User: The target is ribosome-binding factor A from an Acidobacteriota bacterium: MLMPAPPHRHERLSDQVRDEVAELVAAELKDPRIGLATVTGVELSPDYRHVLALVTVLGEAEEQKRTLEGLESAAGFVAHELARRLRLRRMPEVVFALDRDAQEAERVDALLREMKGKP

The starting minibinder is: MSEVERTVERYIRTFRGTPGGPDFARKLRRVLAKYERLVAANAGSSAAVIREIERPALLVLDGLVAIHIRSLARAAQ

Here is the predicted structure of the unmutated complex.
Amino acid sequence: MLMPAPPHRHERLSDQVRDEVAELVAAELKDPRIGLATVTGVELSPDYRHVLALVTVLGEAEEQKRTLEGLESAAGFVAHELARRLRLRRMPEVVFALDRDAQEAERVDALLREMKGKP
Amino acid sequence: MSEVERTVERYIRTFRGTPGGPDFARKLRRVLAKYERLVAANAGSSAAVIREIERPALLVLDGLVAIHIRSLARAAQ
């Protein structure tokens, strides 16, 4: 069982968690409610017990809701796989959320382009 | 043949001989299957809607390639 990483190595574990979650969401979870979802970020708590996975999902609110429900149903499986693949001493708690900041940033960029015109 | 399918076939060929290549191919085909189901579910929609499905699918594929390359680099050490 590996000791918790030093503070300077938290970023490396977070990158590994992001890769594993992205791979699971993209290609390994079998719930048919889970369509195409892009993992845009992962936040790993300092004690490594909590993982927040941020996703963007195609479609309107209903389609986003269906995908989130599938991901939430799979959260325990994802936590188990993370612990197994990364050899974590304890299973983390995994939570999925829509990446609303990415959606907001894109809206602001679009408004700025309209004001300045295209190159 | 869609841009997504063409990309999947290209990536399968590119990485066929690498450690984990068959497993990687399976993952790429799972993304293709998800894409095809979404396109079928939107068959009456405009070409613009279909293209909006294509772009995220291509991004997911590129992400899986990056993960595979990092895995190969780790295995080589």

All structures and effects on binding here are computational predictions, not measurements.

Does I67S in the binder sacrifice binding strength?

Advisor: Yes, predicted strength falls sharply. In the starting design, our reference, Ile67 on helix 3 rests against the target's Asp19 and Glu23. Small, polar serine probably cannot replace that packing, and the candidate has no reliable placement.

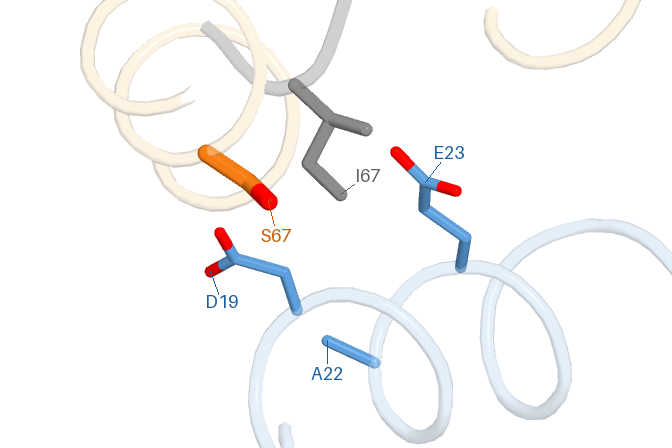
I67S, with the old side chain in gray, the new in orange, and target Asp19, Ala22 and Glu23 in blue. Here and below, any dashes link polar atoms that lie close in one sampled model; the text follows the consensus of the predictions, so the two can differ.

User: How would binding shift if the binder took on V31W and L64H?

Advisor: It would likely weaken greatly. Val31 on helix 2 and Leu64 on helix 3 both touch target Ala26, and Leu64 also meets target Glu23. Bulky rings may crowd this spot, but the pose becomes uncertain and neither change can be blamed alone.

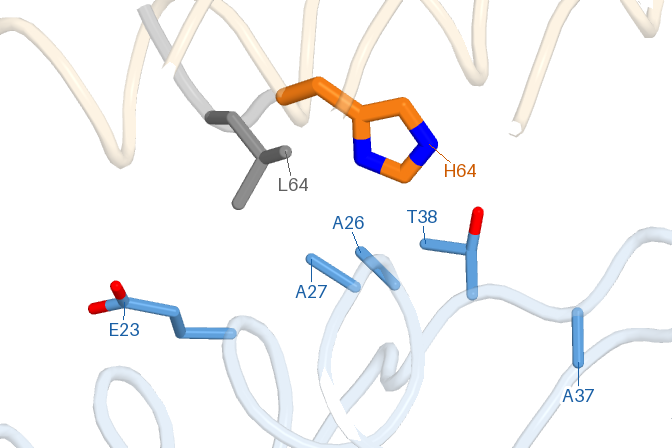
L64H beside target Glu23, Ala26 and Ala27.

User: Is binding better after A57P, or not?

Advisor: No, it's predicted to be worse. Proline packs against target Leu36, which alanine only grazes, but binder Val31 loses target Ala26. Proline may distort helix 3, since it cannot donate a backbone hydrogen bond.

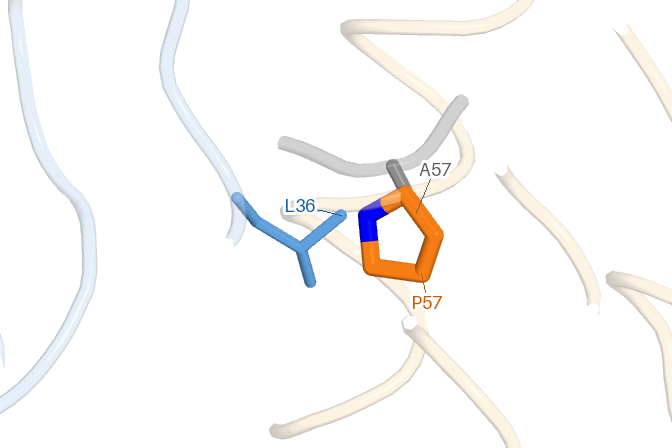
A57P near target Leu36.

User: What's the verdict on R30Y with R74T?

Advisor: Unfavourable, with weaker predicted binding. Arg30 on helix 2 hydrogen-bonds to the target backbone at Ala27 and Leu29. Tyrosine lies against target Ala27 and Lys30 but keeps only the Leu29 bond, and binder Ile53 loses target Leu58. Position 74 makes no lasting contact either way, though its change may still contribute.

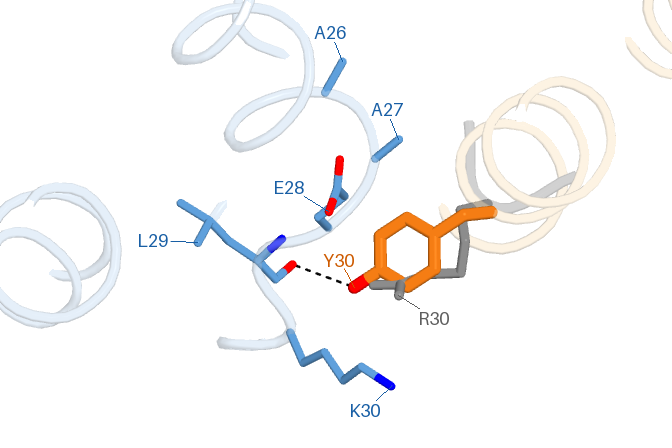
R30Y beside target Ala27, Leu29 and Lys30.

User: Would K34G hurt the binder's grip?

Advisor: Yes, the modelled grip weakens severely. Lys34 on helix 2 hydrogen-bonds to the target backbone at Val25 and Ala26 and leans on target Leu36. Glycine has no side chain for either job, and no dependable pose emerges.

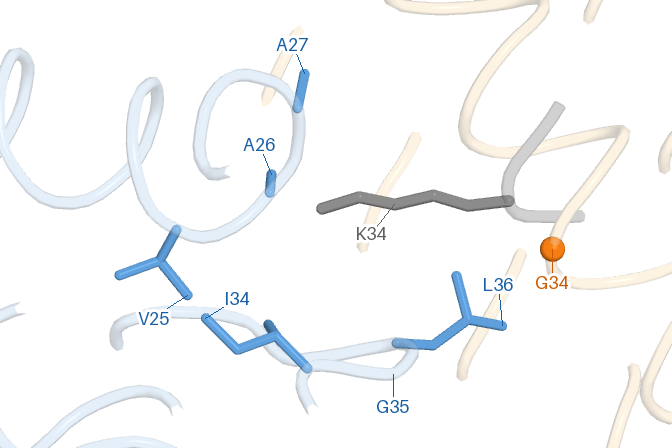
K34G near target Val25, Ala26 and Leu36.

User: Does G63Q sacrifice binding strength?

Advisor: No, predicted strength improves. Gly63 on helix 3 has no consistent contact, whereas glutamine reaches target Ala22 and hydrogen-bonds to the backbone of target Val39, in a strand. This apparently outweighs binder Arg30 and Ile53 losing target Leu29 and Leu58, respectively. The candidate becomes the reference.

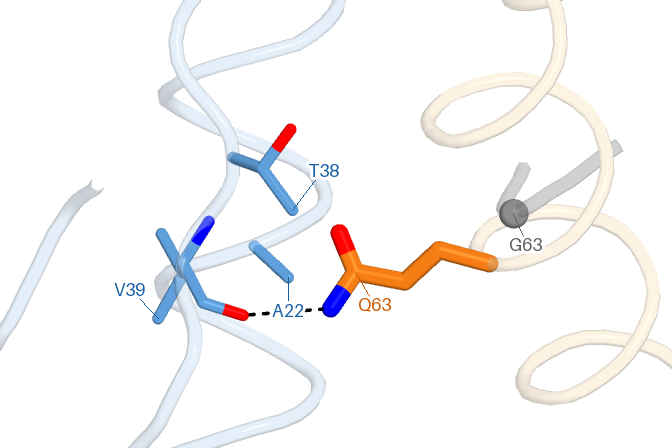
G63Q with target Ala22, Thr38 and Val39.

User: How would binding shift with I67K?

Advisor: It would likely become much weaker. Lysine keeps isoleucine's neighbours and adds salt bridges to target Glu20 and Glu23, but binder Leu64 loses target Ala26. Taken with the serine result, this suggests nonpolar packing matters more here than complementary charge.

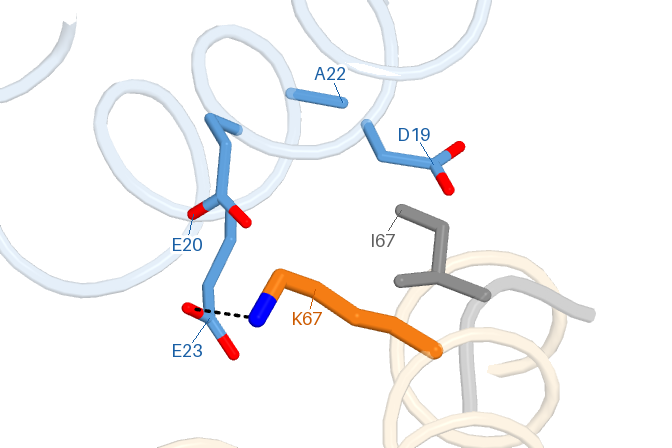
I67K among target Asp19, Glu20 and Glu23.

User: Is binding better after L64Q, or not?

Advisor: No, computed binding is worse. Glutamine keeps target Ala26 and hydrogen-bonds to the backbone of target Ala22, but gives up leucine's packing against target Glu23. Binder Leu38 and Val60 also lose target Leu36 and Ala26, respectively. The polar bond seems a poor exchange for that packing.

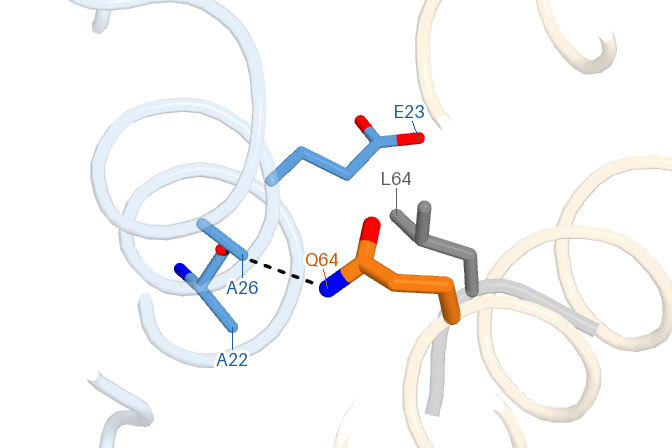
L64Q beside target Ala22, Glu23 and Ala26.

User: What's the verdict on K34F?

Advisor: Very unfavourable, with far weaker predicted binding and no trustworthy pose. Phenylalanine offers bulk for packing near target Gly35 and Leu36, but its ring cannot make lysine's hydrogen bonds to the target backbone, which may explain the drop.

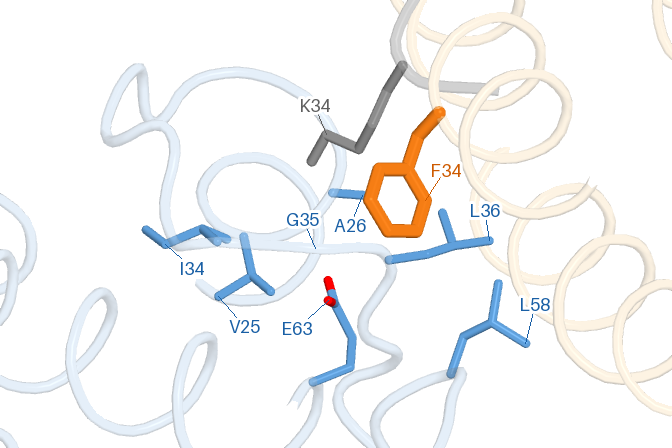
K34F near target Val25, Ala26, Gly35 and Leu36.

User: Would E52Y with Q63Y hurt the grip?

Advisor: Yes, binding is expected to weaken. On helix 3, Tyr52 packs against target Leu58, Glu106 and Ala110, whereas glutamate hardly reaches the target. Binder Tyr63 keeps target Ala22 but trades the Val39 backbone bond for hydrogen bonds to target Arg18 and Asp19. That trade may be costly, though this candidate doesn't separate the changes.

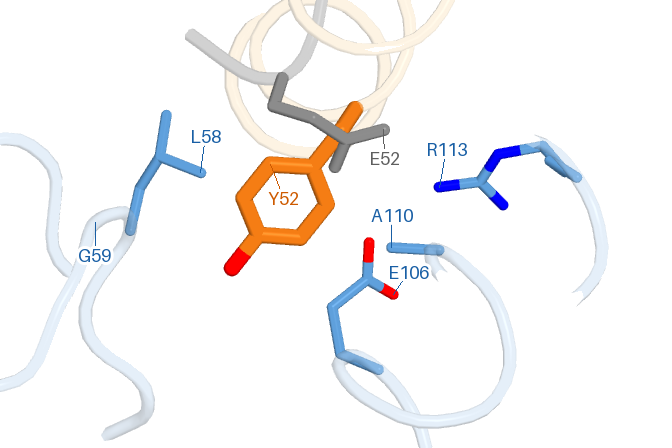
E52Y with target Leu58, Glu106 and Ala110.

User: Does K34M sacrifice binding strength?

Advisor: Yes, a great deal in the prediction, and the binder's placement becomes uncertain. Methionine is long and flexible like lysine but lacks its charged amine. Alongside glycine and phenylalanine, it points to that amine's bonds to the target backbone as the likely requirement.

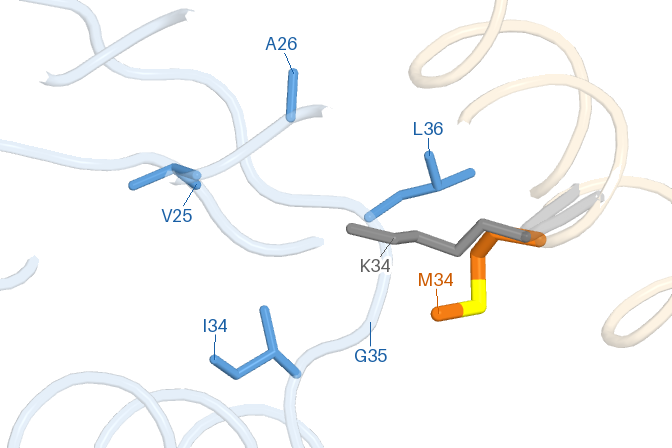
K34M overlaid on the reference pose, near target Val25, Ala26 and Leu36.

User: How would binding shift with R26E and P56Q?

Advisor: It would probably stay about level, so the reference stands. On helix 2, position 26 loses a glancing contact with target Glu28. On helix 3, Gln56 keeps proline's contact with target Leu58 and adds Leu36, while binder Arg74 gains a salt bridge to target Asp19. These additions bring no evident net benefit.

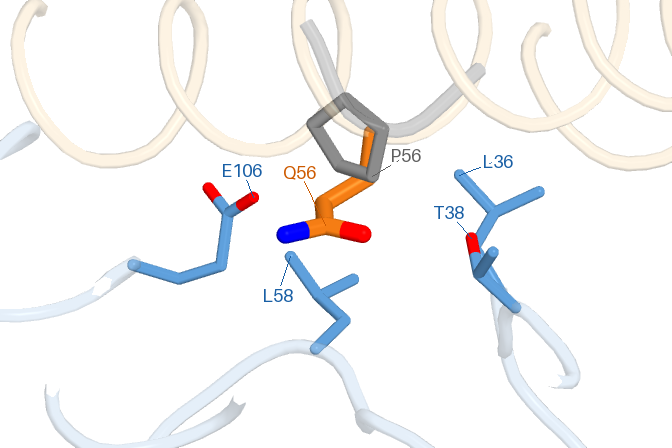
P56Q near target Leu36 and Leu58.

User: Is binding better after R55Q with I67S, or not?

Advisor: No, it's predicted to be far worse, without a convincing pose. Arg55 on helix 3 forms a salt bridge with target Glu106, which neutral glutamine cannot, though it also sits near the like-charged target Arg113. I67S alone causes a large drop in the starting design, so the share due to R55Q is unclear.

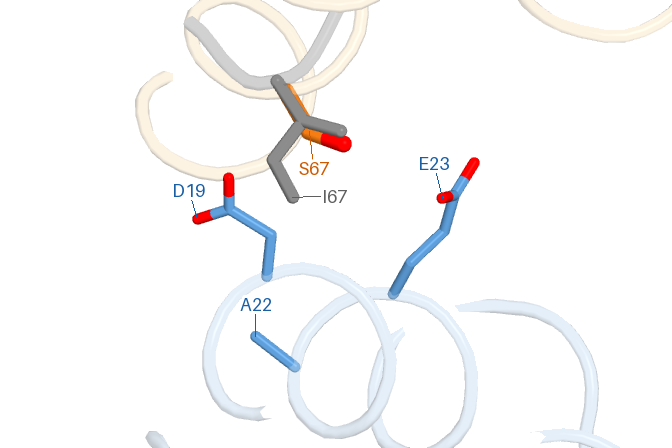
I67S beside target Asp19, Ala22 and Glu23.

User: What's the verdict on E52M?

Advisor: Unfavourable: modelled binding weakens. Binder Glu52 only brushes target Leu58 and Arg113, and methionine brushes just Leu58. Lost attraction to Arg113 is possible, but such faint contacts don't explain the result.

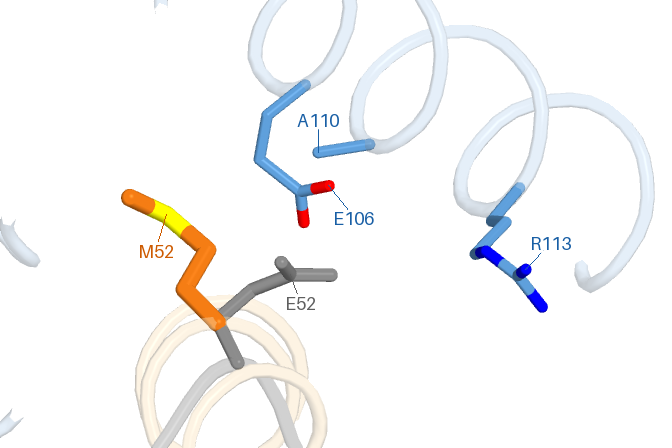
E52M near target Glu106, Ala110 and Arg113.

User: Would R70Y hurt the grip?

Advisor: Yes, it is expected to loosen. Arg70 on helix 3 forms a salt bridge with target Asp19, while tyrosine finds no stable partner. The missing charge pair is the likely cost.

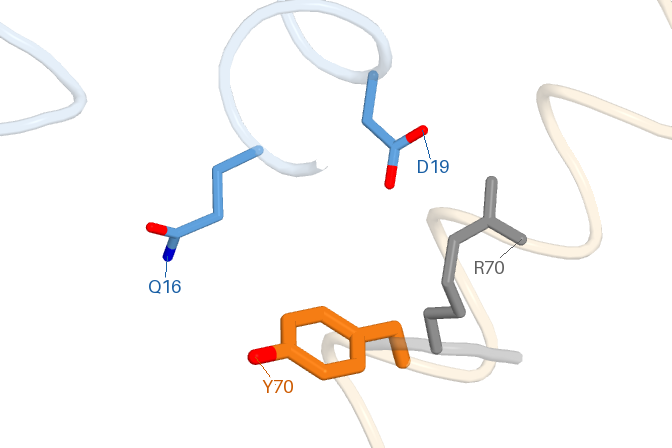
R70Y near target Gln16 and Asp19.

User: Do K27L and P56W together sacrifice binding strength?

Advisor: No, predicted strength improves, making this candidate the reference. Where binder Pro56 meets only target Leu58, tryptophan's broad ring spreads across target Leu36, Thr56, Val57, Leu58 and Glu106. On helix 2, Leu27 gives up lysine's salt bridges to target Glu23 and Glu28 but packs against both and Ala27. Binder Arg74 gains a salt bridge to target Asp19, while binder Lys34 loses its bond to target Val25. The tryptophan's coverage is a plausible cause, but neither change is tested alone.

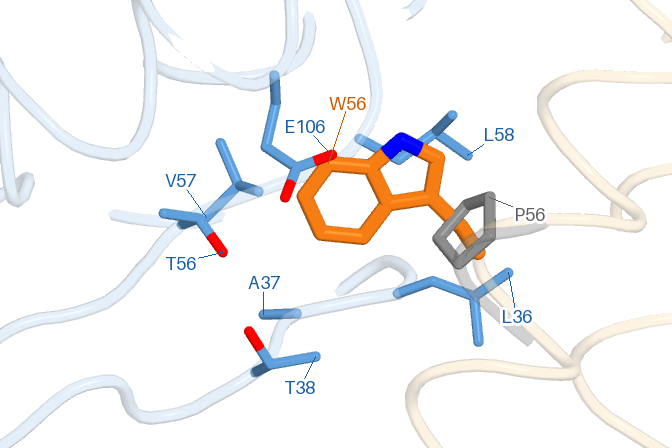
P56W with target Leu36, Thr56, Val57, Leu58 and Glu106.

User: How would binding shift with A48N?

Advisor: It would probably hardly move, and the reference stays. Ala48 on helix 3 sits against target Glu114, which asparagine only skims, suggesting this contact contributes little.

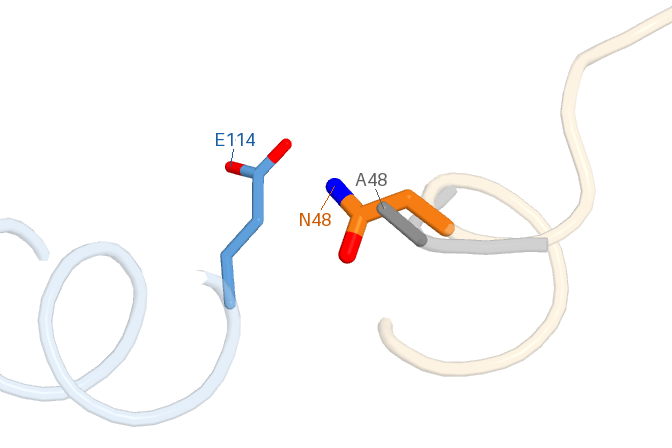
A48N near target Glu114.

User: Is binding better after R37L, or not?

Advisor: Not better; predicted binding is about the same. Neither arginine nor leucine at this helix 2 position engages the target consistently, which fits the neutral outcome. The change isn't kept.

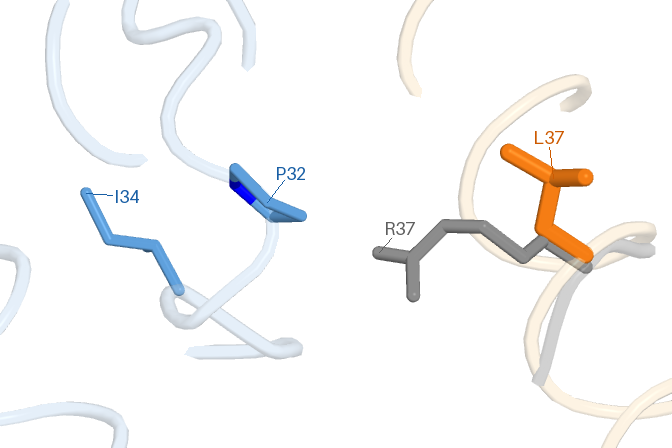
R37L near target Pro32 and Ile34.

User: Which design comes out best, and what does this target want?

Advisor: The best carries K27L, P56W and G63Q, and is predicted to bind far better than the start: MSEVERTVERYIRTFRGTPGGPDFARLLRRVLAKYERLVAANAGSSAAVIREIERWALLVLDQLVAIHIRSLARAAQ

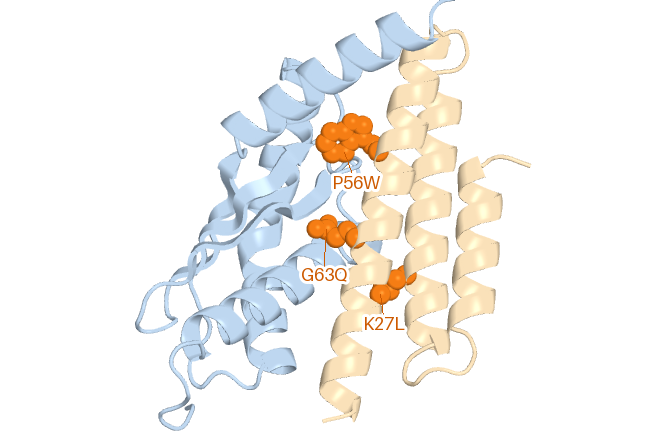
The final complex, with the target in pale blue, the binder in pale orange and the changed side chains as orange spheres.

The predictions favour a nonpolar binder face of Leu27, Val60, Leu64 and Ile67 against the target helix spanning Asp19 to Glu28. Around it, they favour side chains that hydrogen-bond to the target backbone: Lys34 to target Ala26 and Gly35, Gln63 to target Val39, and probably Arg30 to target Ala27. A large aromatic at binder position 56, introduced together with Leu27, appears to suit the target's Leu36 and Leu58 patch.

Binder arginines pair with target acids: Arg70 and Arg74 with Asp19, Arg55 with Glu106, and Arg51 with Glu114, though only Arg70 is tested alone.

In the binder, the predictions argue against replacing Lys34, Glu52 or Arg70, putting proline at 57, or placing polar side chains at 64 or 67, even when they add hydrogen bonds or salt bridges.